The binder covers a varied surface of a bacterial NUDIX hydrolase: a short aromatic helix, neighbouring strands and loops bearing several lysines, and the start of the target chain. It is a 64-residue minibinder with three helices.

Target sequence: MTKKSAGLLMYRTQNHRLEVLLVHSGGPYWANRRWQAWTIPKGEIFPGEDTFEAAKREFFEETGQTPVGDFRPLQPVRQAGGKLVYAWAFEGNFNPAALRSNTFLLEWPPHSGVLKEFPEVDQAAWFELEEARKRIIKAQGQFLDQLVQVLDQVPLA

Starting binder: MSEQDRQQFEKYLSRVKEILEEYGKSEEAAELIEKVIIDLFEYFSDNKKLAQQNYQKILDVINQ

This is the structural model for those sequences.
């Protein structure tokens, strides 16, 4: 079975510039690495769960905000290992300082026998598209391309 | 962990072992291994605990 996940691409316009909301993965190994794992808020789809409902659930679990608005489906993107990521775009606003993420337990330090709690997401931030493309998981850059196409076809208020 | 996930992790682990065997603990090996690690985190990104546990297993191999 193809591994699948679902997420949401929240966007806004600030000072006539398009911005997208990305989240940064938590845990001690990211703090010790130069590479960053910025992504749309996303996660696994539970057995029998509707893909769009999974995307909304994961957004809430990772940010603490219930997503509300007019959602537009994007074409799925294939990531490493053949994983398929489904996404919807929607316009909204989020205060990164209000980030509330679920957590996970991990043995830390390594081989210590000590379990410590870490957030699933440790940062949220708004990025203009140029910066977002540099920060986002490479394959998900396709979501940014699709967002531009969709918004170019819809008149601004 | 699913059987698909176990098989994918074994591919990443095998690739790291191949790199170390061919290049030793060289700067080139580190660069190639970094690419494997990026793919690992991308694949396992929906399960942060598992992703980091699997990464630690790779570090244990590197540090043998």
């Amino acid at each position: 079975m193809t591994k699948k996940s679902a997420g949401l691409l929240m966007y806004r316009t600030q000072n006539h510039r398009l911005e997208v909301l990305l989240v940064h993965s938590g845990g001690p190994y990211w703090a010790n690495r130069r590479w960053q794992a910025w992504t749309i808020p996303k996660g696994e789809i539970f057995p029998g769960e509707d893909t769009f409902e999974a995307a909304k659930r994961e957004f809430f679990e990772e940010t603490g905000q219930t997503p509300v608005g007019d959602f537009r489906p994007l074409q799925p993107v294939r990531q490493a290992g053949g994983k398929l990521v489904y996404a919807w775009a929607f316009e909204g606003n989020f205060n990164p300082a209000a980030l509330r993420s679920n957590t996970f337990l991990l043995e830390w330090p390594p081989h210590s026998g000590v379990l410590k709690e870490f957030p699933e997401v440790d940062q949220a931030a708004w990025f203009e598209l140029e910066e977002a493309r540099k920060r986002i998981i490479k394959a998900q850059g396709q979501f940014l391309d699709q967002l531009v196409q969709v918004l170019d076809q819809v008149p601004l208020a | 962990m699913s059987e698909q996930d176990r098989q994918q992790f074994e591919k990443y682990l095998s690739r790291v072992k191949e790199i170390l065997e061919e290049y030793g603990k060289s700067e080139e090996a580190a660069e190639l291994i970094e690419k494997v690690i990026i793919d690992l985190f991308e694949y396992f990104s929906d399960n942060k605990k598992l992703a980091q546990q699997n990464y630690q297993k790779i570090l244990d191999v590197i540090n043998q």

All structures and binding outcomes here are computer predictions rather than measurements. Each step mutates the template, meaning the best design so far.

## Step 1

Problem: Do Y to Q at position 55 and Q to L at position 56 undermine the template's predicted binding?

Solution: Yes, severely. In helix 3, binder Y55 lies against target Y29 and hydrogen-bonds to R33, whereas glutamine touches target W30 instead. Binder L56 still meets target Y29 and P110 but cannot keep the hydrogen bond to Y29. Either mutation could be responsible, and neither is kept.

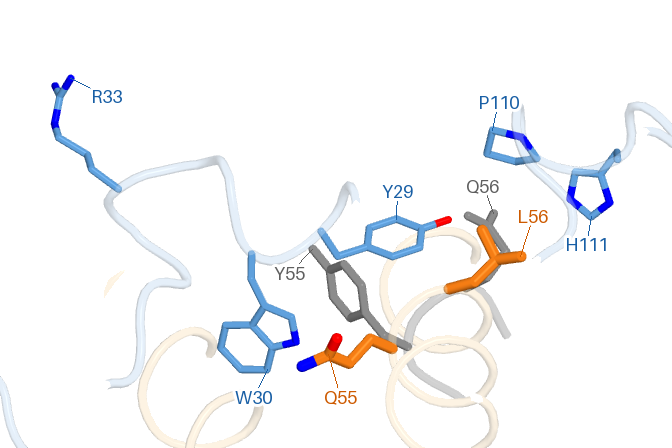
Y to Q at position 55 and Q to L at position 56, with old side chains gray, new ones orange, and target Y29, W30, R33 and P110 blue. Dashes in these pictures mark polar contacts in a single prediction; the text follows the consensus of the predictions, so the two can differ.

## Step 2

Problem: Consider D to P at position 39 with F to L at position 41. Is binding raised, lowered or preserved?

Solution: Predicted binding is greatly lowered. The original helix 2 residues touch target A80 and W30, respectively, but the variant cannot be placed reliably. Proline may disrupt the helix, although its effect is not separated from leucine's. The template stays.

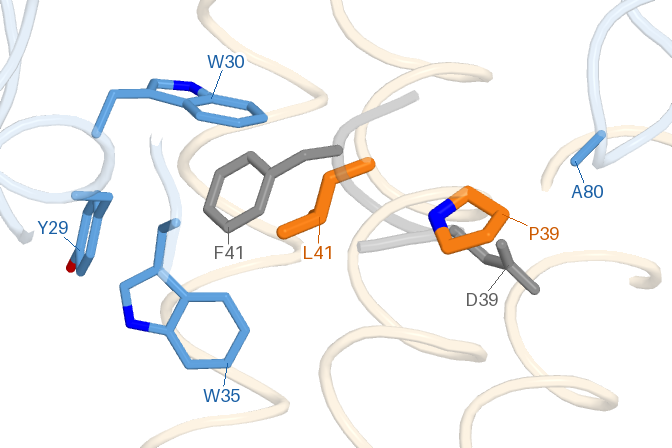
D to P at position 39 and F to L at position 41, with target Y29, W30, W35 and A80.

## Step 3

Problem: For Y to I at position 43 with D to S at position 60, which way does binding move, if at all?

Solution: Sharply downward in the prediction, so both are dropped. Binder Y43 rests against target K3 and G81, and binder D60 hydrogen-bonds to target H111. The variant has no dependable bound arrangement. Isoleucine may be too short to replace the ring, but this pair alone cannot show that.

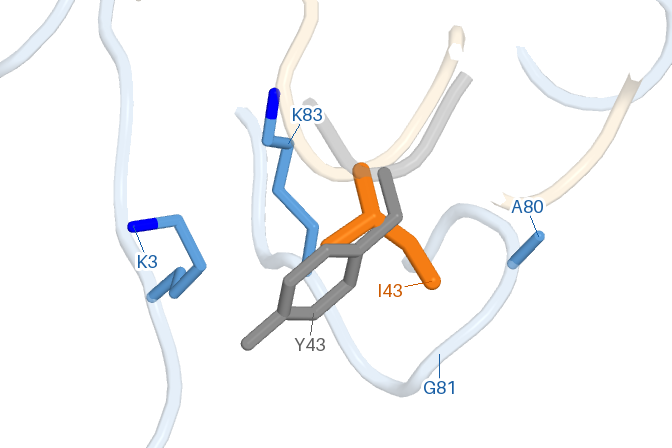
Y to I at position 43, with target K3, A80, G81 and K83.

## Step 4

Problem: Does L to A at position 59 undermine what the template does well?

Solution: No, predicted binding keeps pace, and the template stays. Shortening this helix 3 side chain removes its contact with target Y29. Binder Q56 also loses its hydrogen bond to that tyrosine, while binder F41 gains contact with it. The leucine appears dispensable.

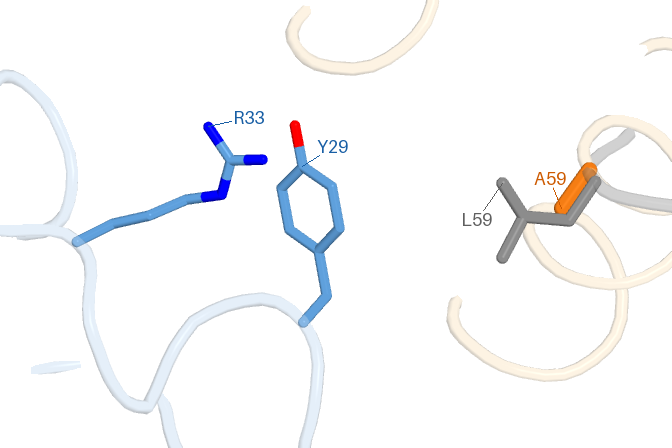
L to A at position 59, with target Y29 and R33.

## Step 5

Problem: Consider Y to F at position 12 with L to P at position 59. Do they raise, lower or preserve binding?

Solution: They lower predicted binding and are discarded. In helix 1, binder position 12 loses a faint contact with target A80 and G81. Binder position 59 leaves target Y29, and binder D60 loses its bond to target H111. Since alanine is tolerated at 59, helix distortion by proline is a plausible cause, though the other mutation may contribute.

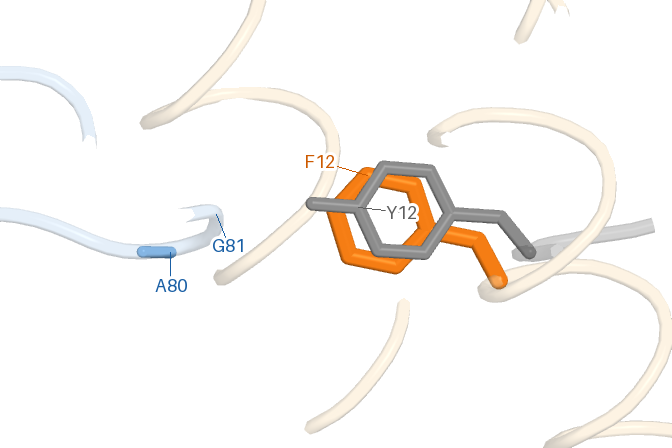
Y to F at position 12, with target A80 and G81.

## Step 6

Problem: For D to W at position 5 with Y to Q at position 43, indicate the direction of any change in binding.

Solution: Steeply downward, as computed, so the template stands. The mutations remove the helix 1 acid that pairs with target K3 and the ring lying against that same lysine. No trustworthy placement emerges. Binder Y43 is again implicated, but again is not changed alone.

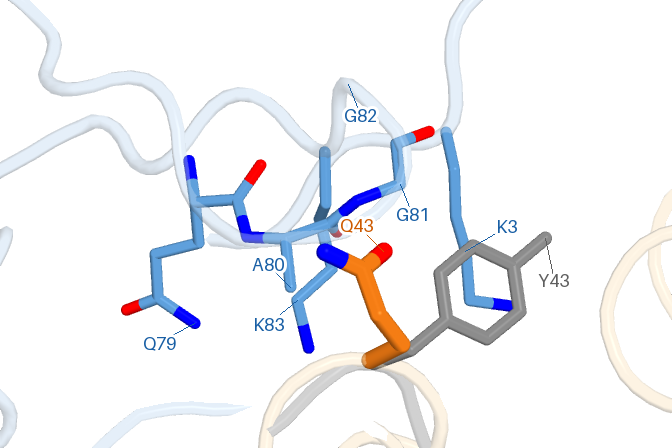
Y to Q at position 43, overlaid on the earlier design's pose, with target K3, G81 and K83.

## Step 7

Problem: Do L to F at position 59 and D to S at position 60 weaken the template's hold?

Solution: No, modelled binding holds about level, and neither is adopted. Neither new residue steadily touches the target, while binder I37 and F41 gain contact with target Y29. The bond to target H111 seems optional, which points toward position 43 as the trouble in step 3.

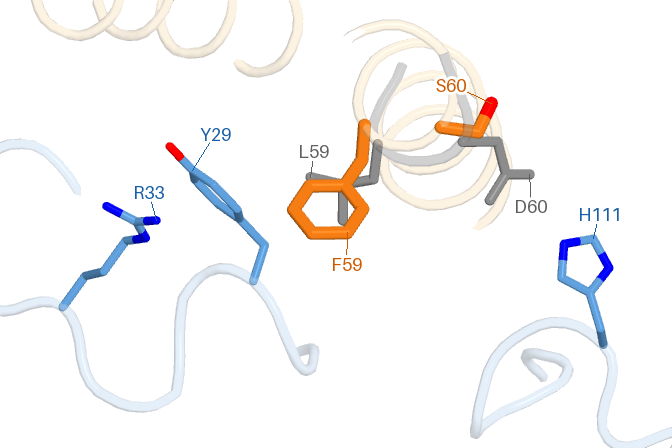
L to F at position 59 and D to S at position 60, with target Y29, R33 and H111.

## Step 8

Problem: Consider E to R at position 34 with I to M at position 38. What happens to binding?

Solution: It is predicted to be roughly preserved, leaving the template unchanged. The charge reversal in helix 2 removes a salt bridge to target R33, and binder position 38 grazes target Q36 instead of W35. That salt bridge apparently adds little, as is common for charge pairs exposed to water.

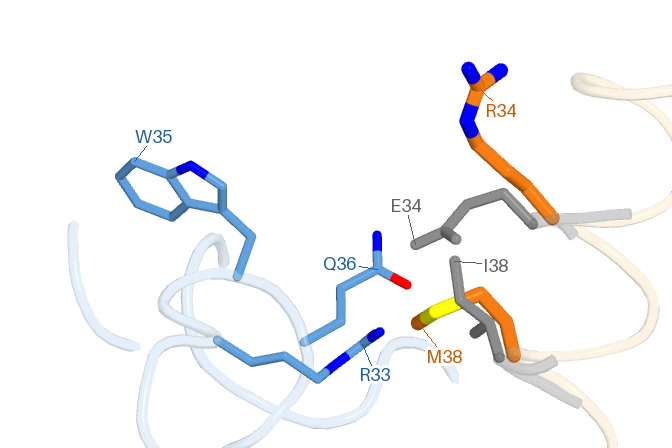
E to R at position 34 and I to M at position 38, with target R33, W35 and Q36.

## Step 9

Problem: For F to Q at position 41, give the direction of any change in binding.

Solution: Upward: predicted binding improves, and this variant becomes the template. Glutamine keeps the helix 2 contact with target W30 and also reaches A37. Binder I37 and Y55 now meet target W30, and binder K48 gains a salt bridge to target E62. A slimmer, flexible, polar side chain may let its neighbours settle around the tryptophan.

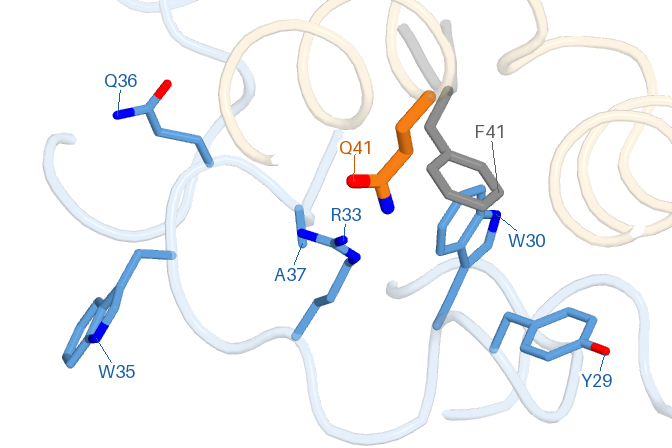
F to Q at position 41, with target Y29, W30 and A37.

## Step 10

Problem: Do Q to H at position 52 and Q to F at position 56 undermine the template?

Solution: No, they build on its predicted binding, and both carry forward. Binder H52 retains glutamine's contacts with target G27, Y29, W30, F104 and L106, including a hydrogen bond to the Y29 backbone, and adds P28. Binder F56 gives up target Y29, keeps P110 and gains L106 and W108, a nonpolar patch that should suit a phenyl ring. Binder K48 loses its bridge to target E62. The credit cannot be divided between the two mutations.

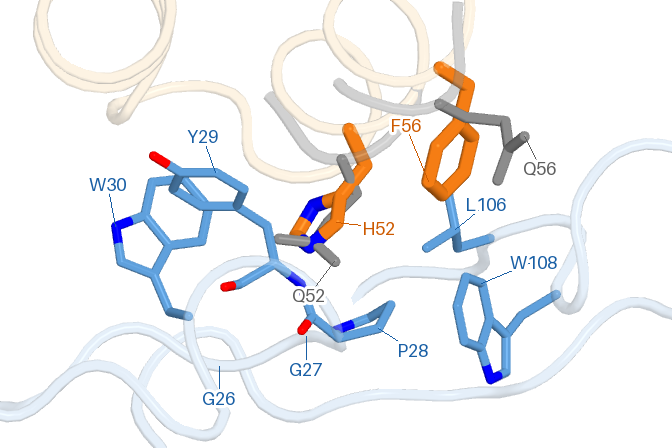
Q to H at position 52 and Q to F at position 56, with target P28, Y29, W30, L106 and W108.

## Step 11

Problem: Consider Q to L at position 4 with A to L at position 51. Does binding rise, fall or hold?

Solution: It falls a long way in the prediction, and the pair is rejected. Binder L4 cannot make glutamine's hydrogen bond to the backbone of target M1. In helix 3, binder positions 51 and 48 both lose contact with target W30. Leucine may be too bulky where alanine fits closely, though neither mutation is tested alone.

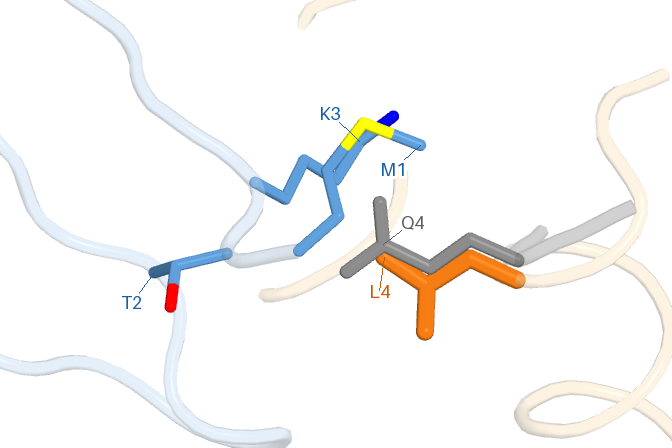
Q to L at position 4, with target M1, T2 and K3.

## Step 12

Problem: For Q to E at position 4 with Y to I at position 55, does binding shift in either direction?

Solution: No clear shift is predicted, so the template remains. Binder E4 keeps the hydrogen bond to the backbone of target M1. Binder I55 still lies against target Y29 and adds W30, suggesting that a nonpolar side chain can stand in for the aromatic ring.

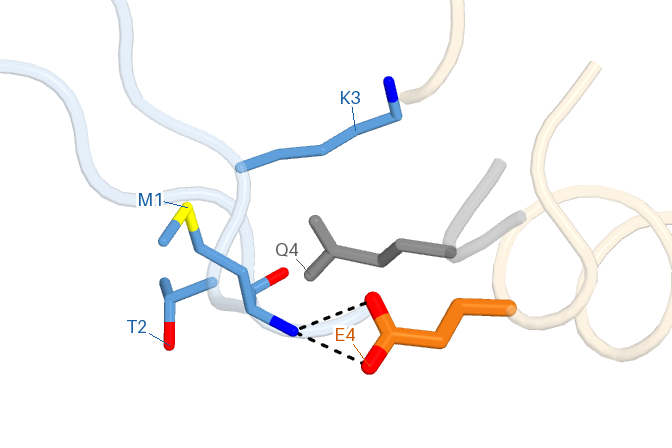
Q to E at position 4, with target M1, T2 and K3.

## Step 13

Problem: Does Q to E at position 7 undercut the template?

Solution: No, computed binding keeps pace, and the mutation is not retained. This helix 1 position makes no lasting target contact with either side chain, so the added charge probably has little to act on.

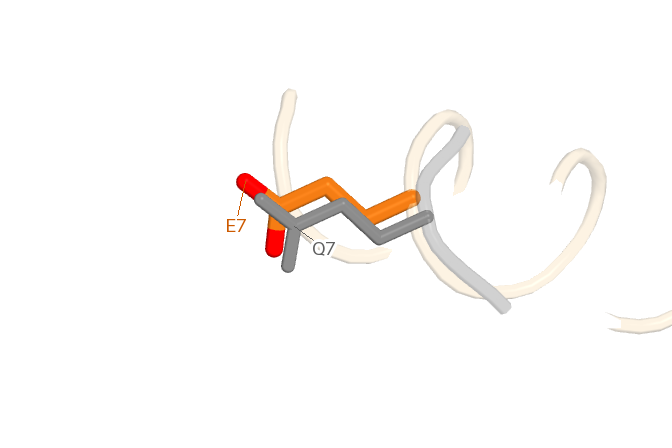
Q to E at position 7, with no target residue near enough to draw.

## Step 14

Problem: Consider Q to A at position 41 with A to Y at position 51. Is binding raised, lowered or preserved?

Solution: Expected binding is much lower, and the template stays. Binder A41 keeps target W30 but loses Y29, while binder Y51 touches both. The contacts alone do not explain so large a drop. Crowding at 51 would agree with step 11, but losing the glutamine may also matter.

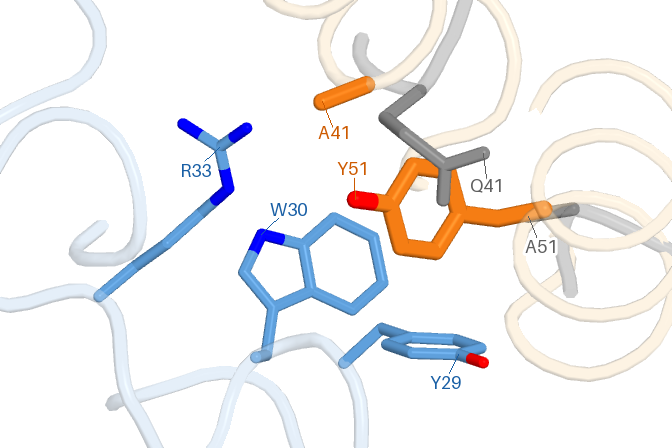
Q to A at position 41 and A to Y at position 51, with target Y29, W30 and R33.

## Step 15

Problem: For Q to E at position 4 alone, indicate the direction of any change in binding.

Solution: There is essentially none in the model, and glutamine stays. Glutamate rests against target M1 without the hydrogen bond to its backbone. That bond therefore looks expendable, which shifts suspicion in step 11 toward position 51.

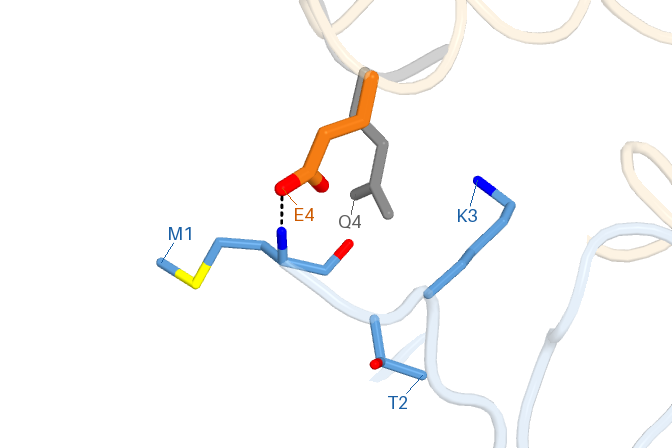
Q to E at position 4, with target M1, T2 and K3.

## Step 16

Problem: Does Y to Q at position 55, by itself, undermine the template?

Solution: Yes, predicted binding suffers greatly, so tyrosine stays. Glutamine still touches target Y29, but binder A51 loses target W30, and binder Y43 and D46 lose hydrogen bonds to target K83 and S5, respectively. Since isoleucine is tolerated, position 55 seems to need a substantial nonpolar surface. This mutation may also account for the drop in step 1.

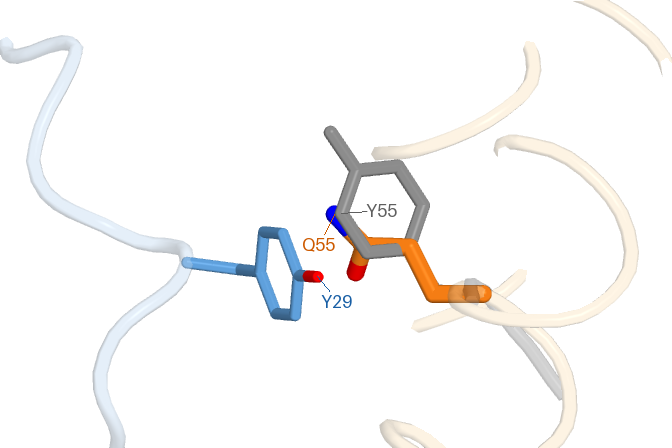
Y to Q at position 55, with target Y29.

## What the target favors

The best design comes from step 10 and is predicted to bind far better than the start. It carries F to Q at position 41, Q to H at position 52 and Q to F at position 56.

Final binder: MSEQDRQQFEKYLSRVKEILEEYGKSEEAAELIEKVIIDLQEYFSDNKKLAHQNYFKILDVINQ

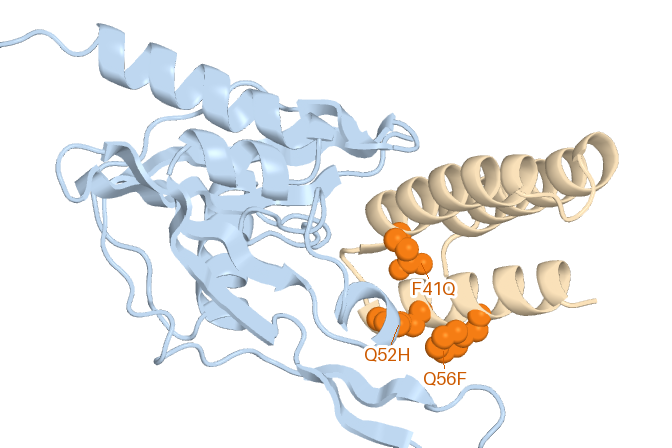
The whole final complex, with the target pale blue, the binder pale orange and side chains that differ from the start as orange spheres.

The predictions favor a close fit around target Y29 and W30, with glutamine at binder position 41, a small alanine at 51, and tyrosine or isoleucine at 55. They also favor binder H52 together with F56, spanning from that aromatic helix to the nonpolar patch at target L106, W108 and P110.

On the lysine-rich side, the favored design keeps binder Y43 and D5 against target K3. Binder S45 and D46 offer polar and acidic partners to target K42 and K83, and binder K48 pairs with target E120, although no step tests those three binder positions.

Binder positions 4, 7, 34, 38, 59 and 60 each tolerate some change. The predictions argue against glutamine at 55 and, less certainly because the evidence comes from paired mutations, against bulk at 51, loss of the ring at 43 and proline within the helices.